# Minibinder variants against a cyanobacterial nitrate reductase

This site on nitrate reductase from Cyanophyceae posed a mixed chemical problem. Along its strands and loops, serines, glutamines and exposed backbone groups lay among prolines and other nonpolar side chains. A binder had to cover the greasy patches while compensating the polar groups for the water it displaced.

The target, possibly a single domain of the enzyme: MGLFDSSAANKISPAQLQQLKAWVYQTLSLDESSTPVSISQLTCTEPGCPPLETVIAVMTQPPKTYKIHQPAVEIEKDDIVQALNAKDS

The starting design, a helical minibinder of 90 residues: SAKNEIIRIIERFLKIKMLSFNDGWRAAYEIVRAFNKKPNKFIIDQKFNRALEDFALLLIKTAGKPASKKDSRLYKKALRRILKAVKKVQ

Co-folded model of the target and the binder:
Amino acid sequence: MGLFDSSAANKISPAQLQQLKAWVYQTLSLDESSTPVSISQLTCTEPGCPPLETVIAVMTQPPKTYKIHQPAVEIEKDDIVQALNAKDS
Amino acid sequence: SAKNEIIRIIERFLKIKMLSFNDGWRAAYEIVRAFNKKPNKFIIDQKFNRALEDFALLLIKTAGKPASKKDSRLYKKALRRILKAVKKVQ
């Protein structure tokens, strides 16, 4: 099964990754040809953090970063919309 | 390959004597574009991802400022950290 197996549960397919990026571009009304977006997973090292988090970097000038405290494979459109539209904390 | 392209990008920017904010931003821009060509291994590599995020945060913090020797040194340090991490990506 490997639901919490670090080797299986944290792999994202190219199709899932493209979907995550598509939701980012759609939510921010950005042009894919002019604004690169990266999606990364990090192990959170701070006390009380979930074990994996997803970081979205949007290469505007200056860049913007957004964090979702979920593995990338678990992220859905509403998670993207909420994270990208959040104002404070 | 995306790995080799990222290495060449970083090495090119590290040759600039004094990196401006625009130099740092362009380096990050090019790295992210290259990363997007074959992202699966990079998306799960912790050292690469943390180094890239820290560089993006440095750019956010220093945006709109005139070129400075201290900021240039910080950009180069961040780029070297990314370079070290990307060379270890499988």

All structures and outcomes here were computed by a predictive model, not measured, and real binding may differ. Mutations always refer to the binder, and their partners are marked as target residues.

## 1. A28Y, L59V, I60L

A28 in helix 2 grazed target M59, while L59 and I60 in helix 4 rested on target P63. Mutating all three had a negative predicted effect relative to the start. The design could not be placed reliably on the target, so neither a contact nor a single mutation could be blamed.

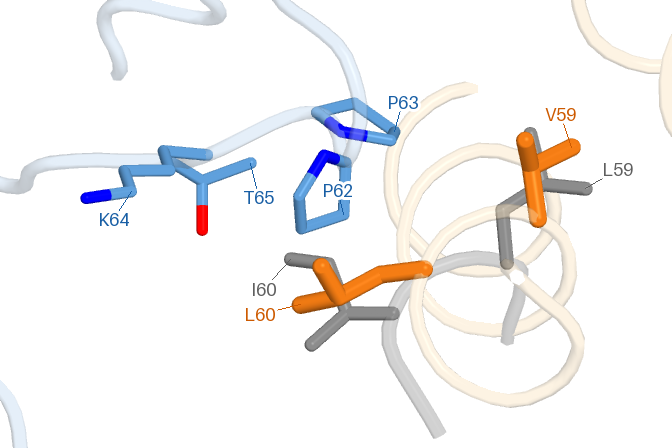
I60L and L59V, with old side chains in gray, new ones in orange, and target P62, P63, K64 and T65 in blue. Dashes in these pictures mark polar contacts in a single prediction; the description keeps to bonds found in a majority of the models.

## 2. I43T, R50A, I60L

I43 in helix 3 lay against target I12, I39 and S40 and shared a backbone hydrogen bond with target Q41. In helix 4, R50 touched target L42 and bonded to the target T43 backbone, and I60 met target P63. The predicted effect was negative, and the start was retained. No dependable pose emerged. Shortening two interface side chains may have cost packing, but neither mutation was tested alone.

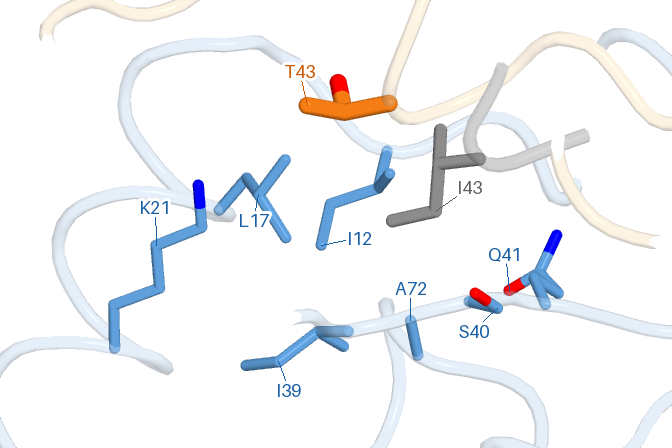
I43T among target I12, L17, I39, S40 and Q41.

## 3. Y29F

Y29 in helix 2 hydrogen-bonded to the backbone of target S34 and leaned on target P36. Removing its hydroxyl was predicted to be neutral, and the mutation was not kept. Phenylalanine preserved the proline contact without the hydrogen bond, suggesting that the bond contributed little.

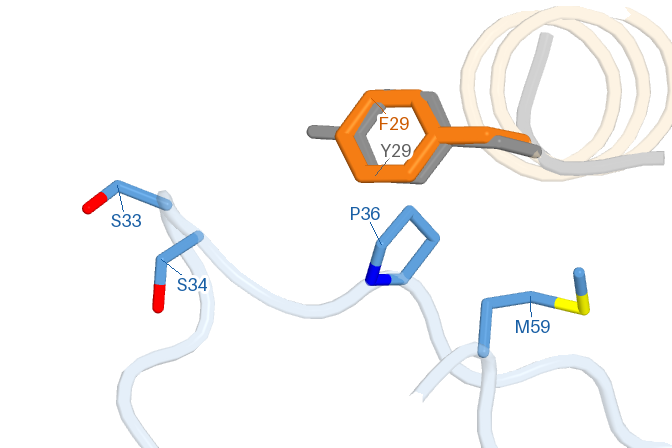
Y29F beside target S34 and P36.

## 4. N36V

N36 in helix 2 formed hydrogen bonds with target K21 and the backbone of target V37. Valine had a negative predicted effect against the start and gave no trustworthy pose. Its branched, nonpolar side chain cannot replace an amide's hydrogen bonds, which may explain the decline.

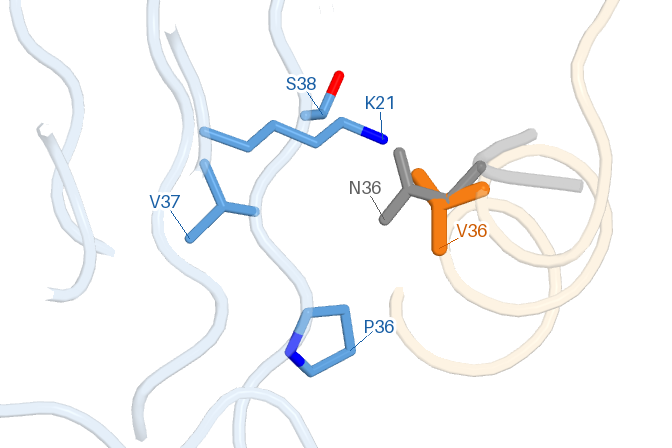
N36V near target K21, P36 and V37.

## 5. A28W

Tryptophan replaced A28, whose methyl group only brushed target M59. The prediction was negative, leaving the start in place. With the pose uncertain, new contacts could not be assigned, but the indole was plausibly too large for the space between helix 2 and the target.

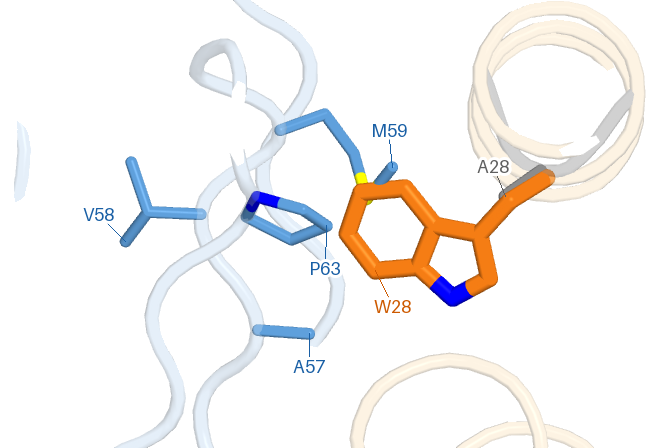
A28W laid onto the earlier design's pose, with target A57, V58, M59 and P63.

## 6. A63Y

A63, in a binder loop, sat against target P62. Tyrosine was neutral in the prediction and was not adopted. The ring reached target Q61 as well as P62, but binder N22 lost its hydrogen bond to that glutamine. Gain and loss may have cancelled.

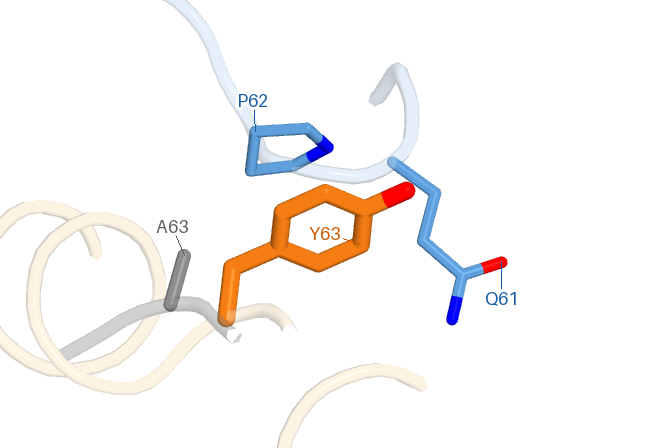
A63Y next to target Q61 and P62.

## 7. I44S

I44, in the loop between helices 3 and 4, made only glancing contact with target Q41. The predicted effect of serine was strongly positive, and this became the best design so far.

The contacts did not explain it. S44 was equally marginal, binder I43 lost contact with target I12, and binder N49 lost its bond to the target Q41 backbone. A polar residue may simply have suited the loop's shape or exposure better than a branched hydrophobic one.

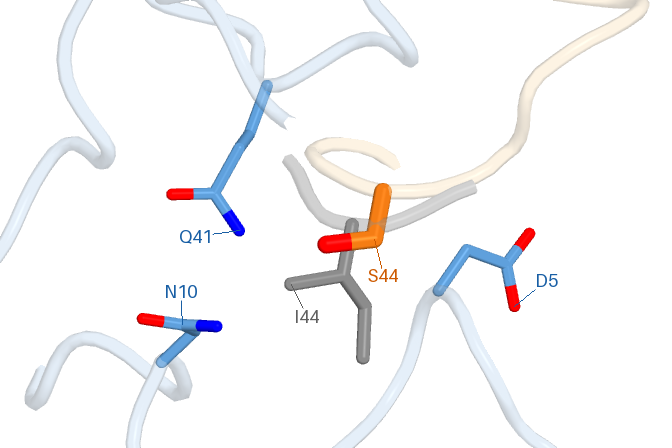
I44S with target D5, N10 and Q41.

## 8. Y29A

With I44S carried forward, this design removed the Y29 side chain that bonded to the target S34 backbone and covered target P36. The predicted effect was neutral, so tyrosine stayed. A29 scarcely reached target P36 and M59, while binder W25 gained contact with that methionine. Even the ring appeared dispensable.

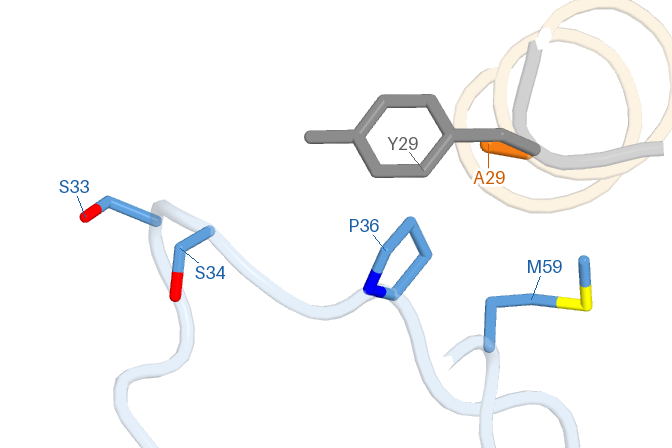
Y29A near target S34, P36 and M59.

## 9. A28I

In the best design so far, A28 rested against target M59. Isoleucine had a strongly negative predicted effect and was discarded. It touched the same methionine, so no change of partner accounted for the drop. Taken with designs 1 and 5, the result suggested that bulk here kept helix 2 from seating well.

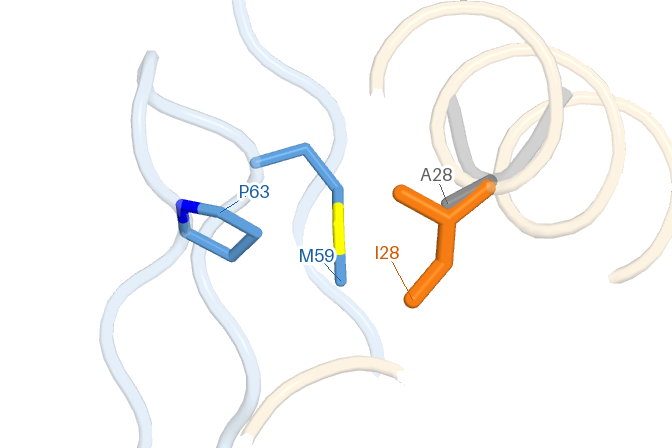
A28I with target M59 and P63.

## 10. F35K

F35 in helix 2 laid its ring on target S38. Lysine brought a large positive predicted effect and joined I44S in the best design so far.

K35 kept that contact and hydrogen-bonded to target S38 and S40. Binder N40 gained contact with target P14 and binder N49 a bond to target S40, while binder A28 no longer rested on target M59. An amine probably suited the serine hydroxyls better than a phenyl ring, which could cover them without satisfying them.

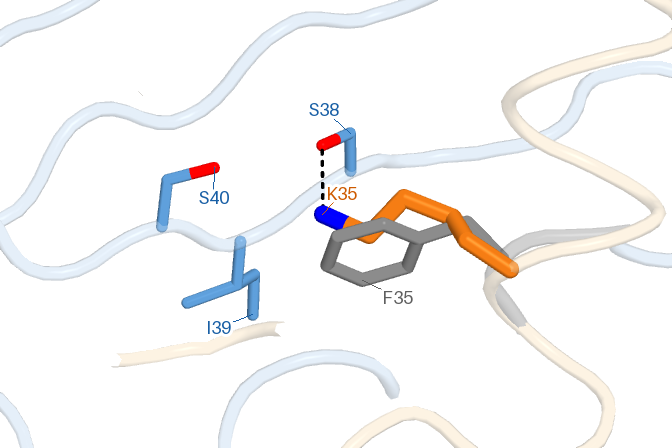
F35K alongside target S38, I39 and S40.

## 11. N36Y

N36 still bonded to target K21 and the target V37 backbone when it was exchanged for tyrosine. The predicted effect was strongly negative, and asparagine was retained. No reliable complex was obtained. Tyrosine carries its hydroxyl far from the helix, so, like valine, it probably could not reproduce the short amide's bonds.

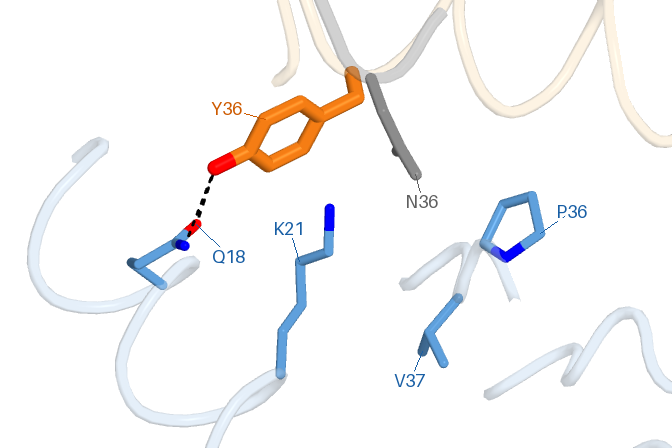
N36Y among target Q18, K21, P36 and V37.

## 12. N40E

N40 in helix 3 touched target P14 and hydrogen-bonded to the backbone of target I12. Glutamate made no appreciable predicted difference and was not carried forward. It kept the proline contact and lost the bond, implying that neither this bond nor an uncharged side chain was essential.

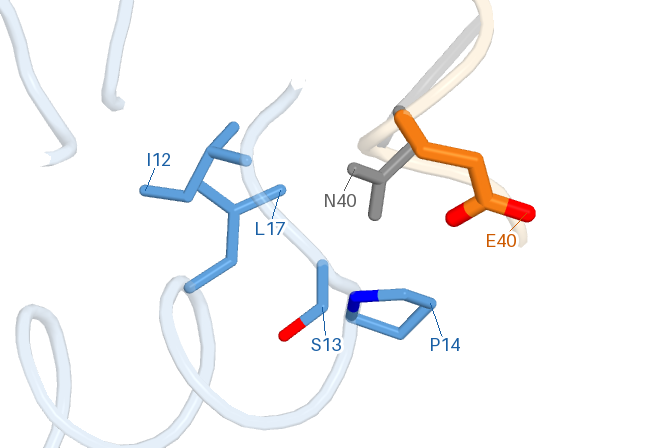
N40E beside target I12, S13, P14 and L17.

## 13. Y29S

Serine was tried in place of Y29, the partner of target P36 and the target S34 backbone. The prediction came out neutral, and the best design so far stood. S29 only skimmed target P36 and M59, while binder V32 picked up target V37. Tolerance of phenylalanine, alanine and serine suggested that this position bore little of the load.

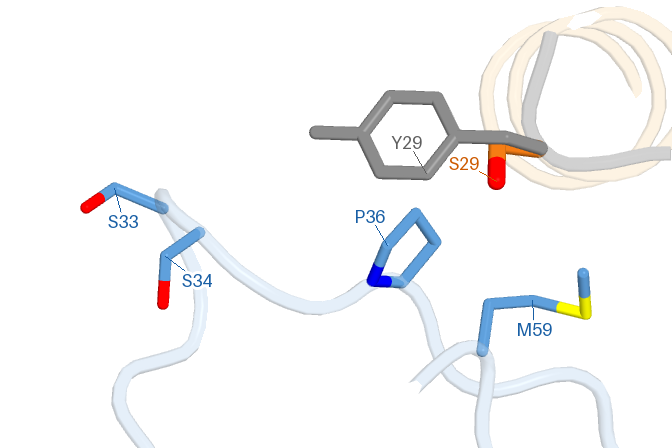
Y29S with target S33, S34, P36 and M59.

## 14. V32L, N36Q, I60L

V32 in helix 2 nestled among target P36, S38 and M59. N36 bonded to target K21 and the V37 backbone, and I60 touched target P63. Together the mutations had a strongly negative predicted effect and were dropped.

L32 lost target P36. Q36 touched that proline and kept the backbone bond, but lost target K21. L60 shifted to target P62. Elsewhere, binder W25 and A28 met target M59, and binder R33 bonded to the target E32 backbone. The longer side chains may have displaced helix 2, although individual effects could not be separated.

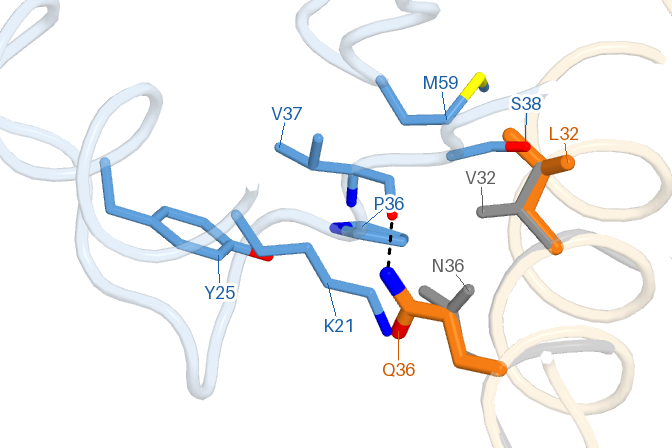
V32L and N36Q with target K21, P36, V37, S38 and M59.

## 15. S44N

The loop residue S44 lay just within reach of target Q41. For asparagine the predicted effect was neutral, and serine remained. N44 added a hydrogen bond to that glutamine with no evident benefit. This fitted the idea that design 7 profited from exchanging isoleucine for a small polar residue, whatever its contacts.

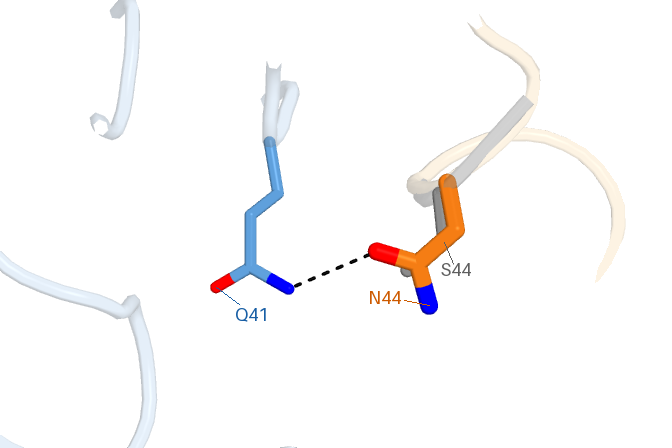
S44N beside target Q41.

## 16. I43Q, Q46K, L57V

I43 contacted target L17, I39 and S40 and paired with the target Q41 backbone. In helix 4, Q46 lay on target L42 and T43, bonding to the backbones of target Q41 and T43 and to the threonine's side chain. L57 grazed target T65. The predicted effect was large and negative, so none of the mutations was kept.

Q43 preserved the backbone pairing but otherwise touched only target I12. K46 retained just a bond to target T43, and V57 had no persistent partner. Binder W25 also lost target P63, and binder N40 its bond to target I12. Lost hydrophobic packing at position 43 was a plausible contributor, but was not isolated.

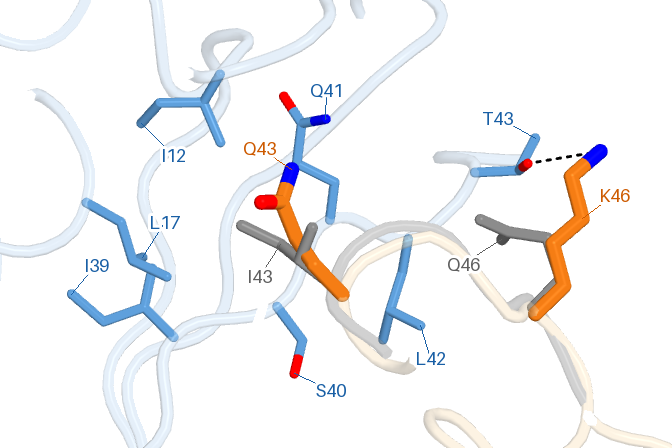
I43Q and Q46K with target I12, L17, I39, Q41 and T43.

## 17. W25Y, E53L, A56I

W25 in helix 2 covered target T60, Q61 and P63 and bonded to the threonine's backbone. In helix 4, E53 touched target V55 and formed a salt bridge with target K67, while A56 hardly reached target P63 and T65. The combination had a positive predicted effect and became the best design so far.

Y25 kept the old packing partners, added target M59 and moved its hydrogen bond to that residue's backbone. L53 held target V55 without the salt bridge, and I56 settled on target M59 and P63. Binder F21 lost target Q61, and binder L59 lost target P63. Better nonpolar coverage around the methionine may have outweighed these losses, but no mutation could be credited alone.

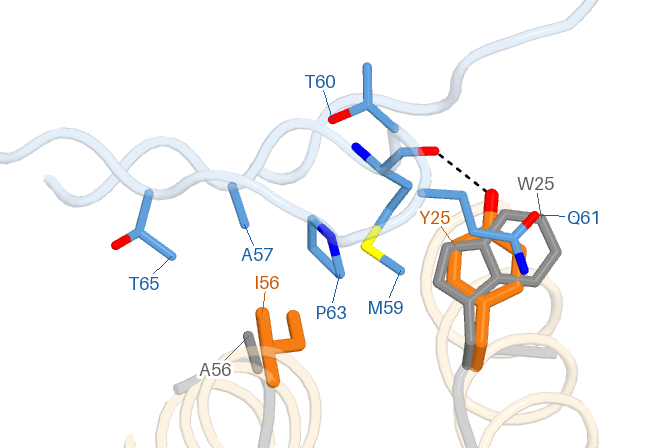
W25Y and A56I around target M59, T60, Q61 and P63.

## 18. Q46V

Q46 now bonded to the backbones of target Q41 and T43 and touched target L42. Valine's predicted effect was neutral, and glutamine was kept. V46 rested on target T43 without those bonds, while binder S44 gained a hydrogen bond to target Q41. Either the new contacts compensated, or the old bonds offered little net benefit.

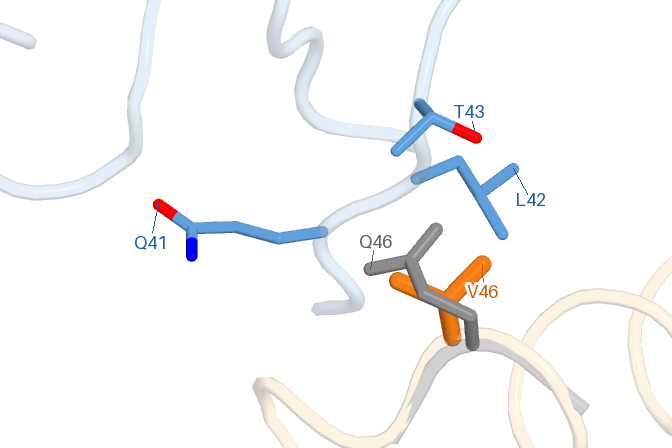
Q46V with target Q41, L42 and T43.

## The resulting design

Design 17 was the best overall, carrying W25Y, F35K, I44S, E53L and A56I. Relative to the start, their combined predicted effect was strongly positive, and the interface was modelled with confidence.

Its sequence: SAKNEIIRIIERFLKIKMLSFNDGYRAAYEIVRAKNKKPNKFISDQKFNRALLDFILLLIKTAGKPASKKDSRLYKKALRRILKAVKKVQ

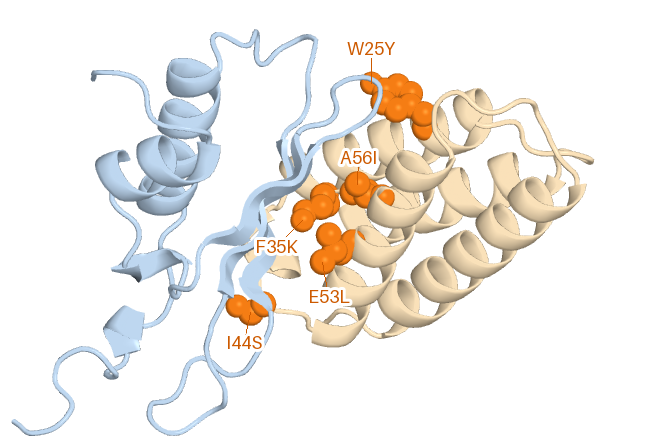
The whole final complex, with the target in pale blue, the binder in pale orange and side chains that differ from the start as orange spheres.

## What this target wants from a binder

Along the target's polar strand, the predictions favored well-placed hydrogen-bonding groups: binder K35 facing target S38 and S40, and the short amide of binder N36 at the target V37 backbone. They also favored a small polar residue, serine or asparagine, at binder position 44, and alanine over bulkier residues at 28. Single mutations supported each of these preferences.

Evidence for the nonpolar contacts came from combined mutations and was less specific. The favored arrangement put binder Y25 and I56 around target M59 and P63, binder L53 on target V55, binder V32 between target P36 and M59, and binder I43 against target L17 and I39. Binder positions 29, 40, 46 and 63 tolerated the single substitutions tried, even when hydrogen bonds disappeared.

The predictions argued against bulk at binder position 28, phenylalanine at 35, replacing the asparagine at 36, and isoleucine at 44.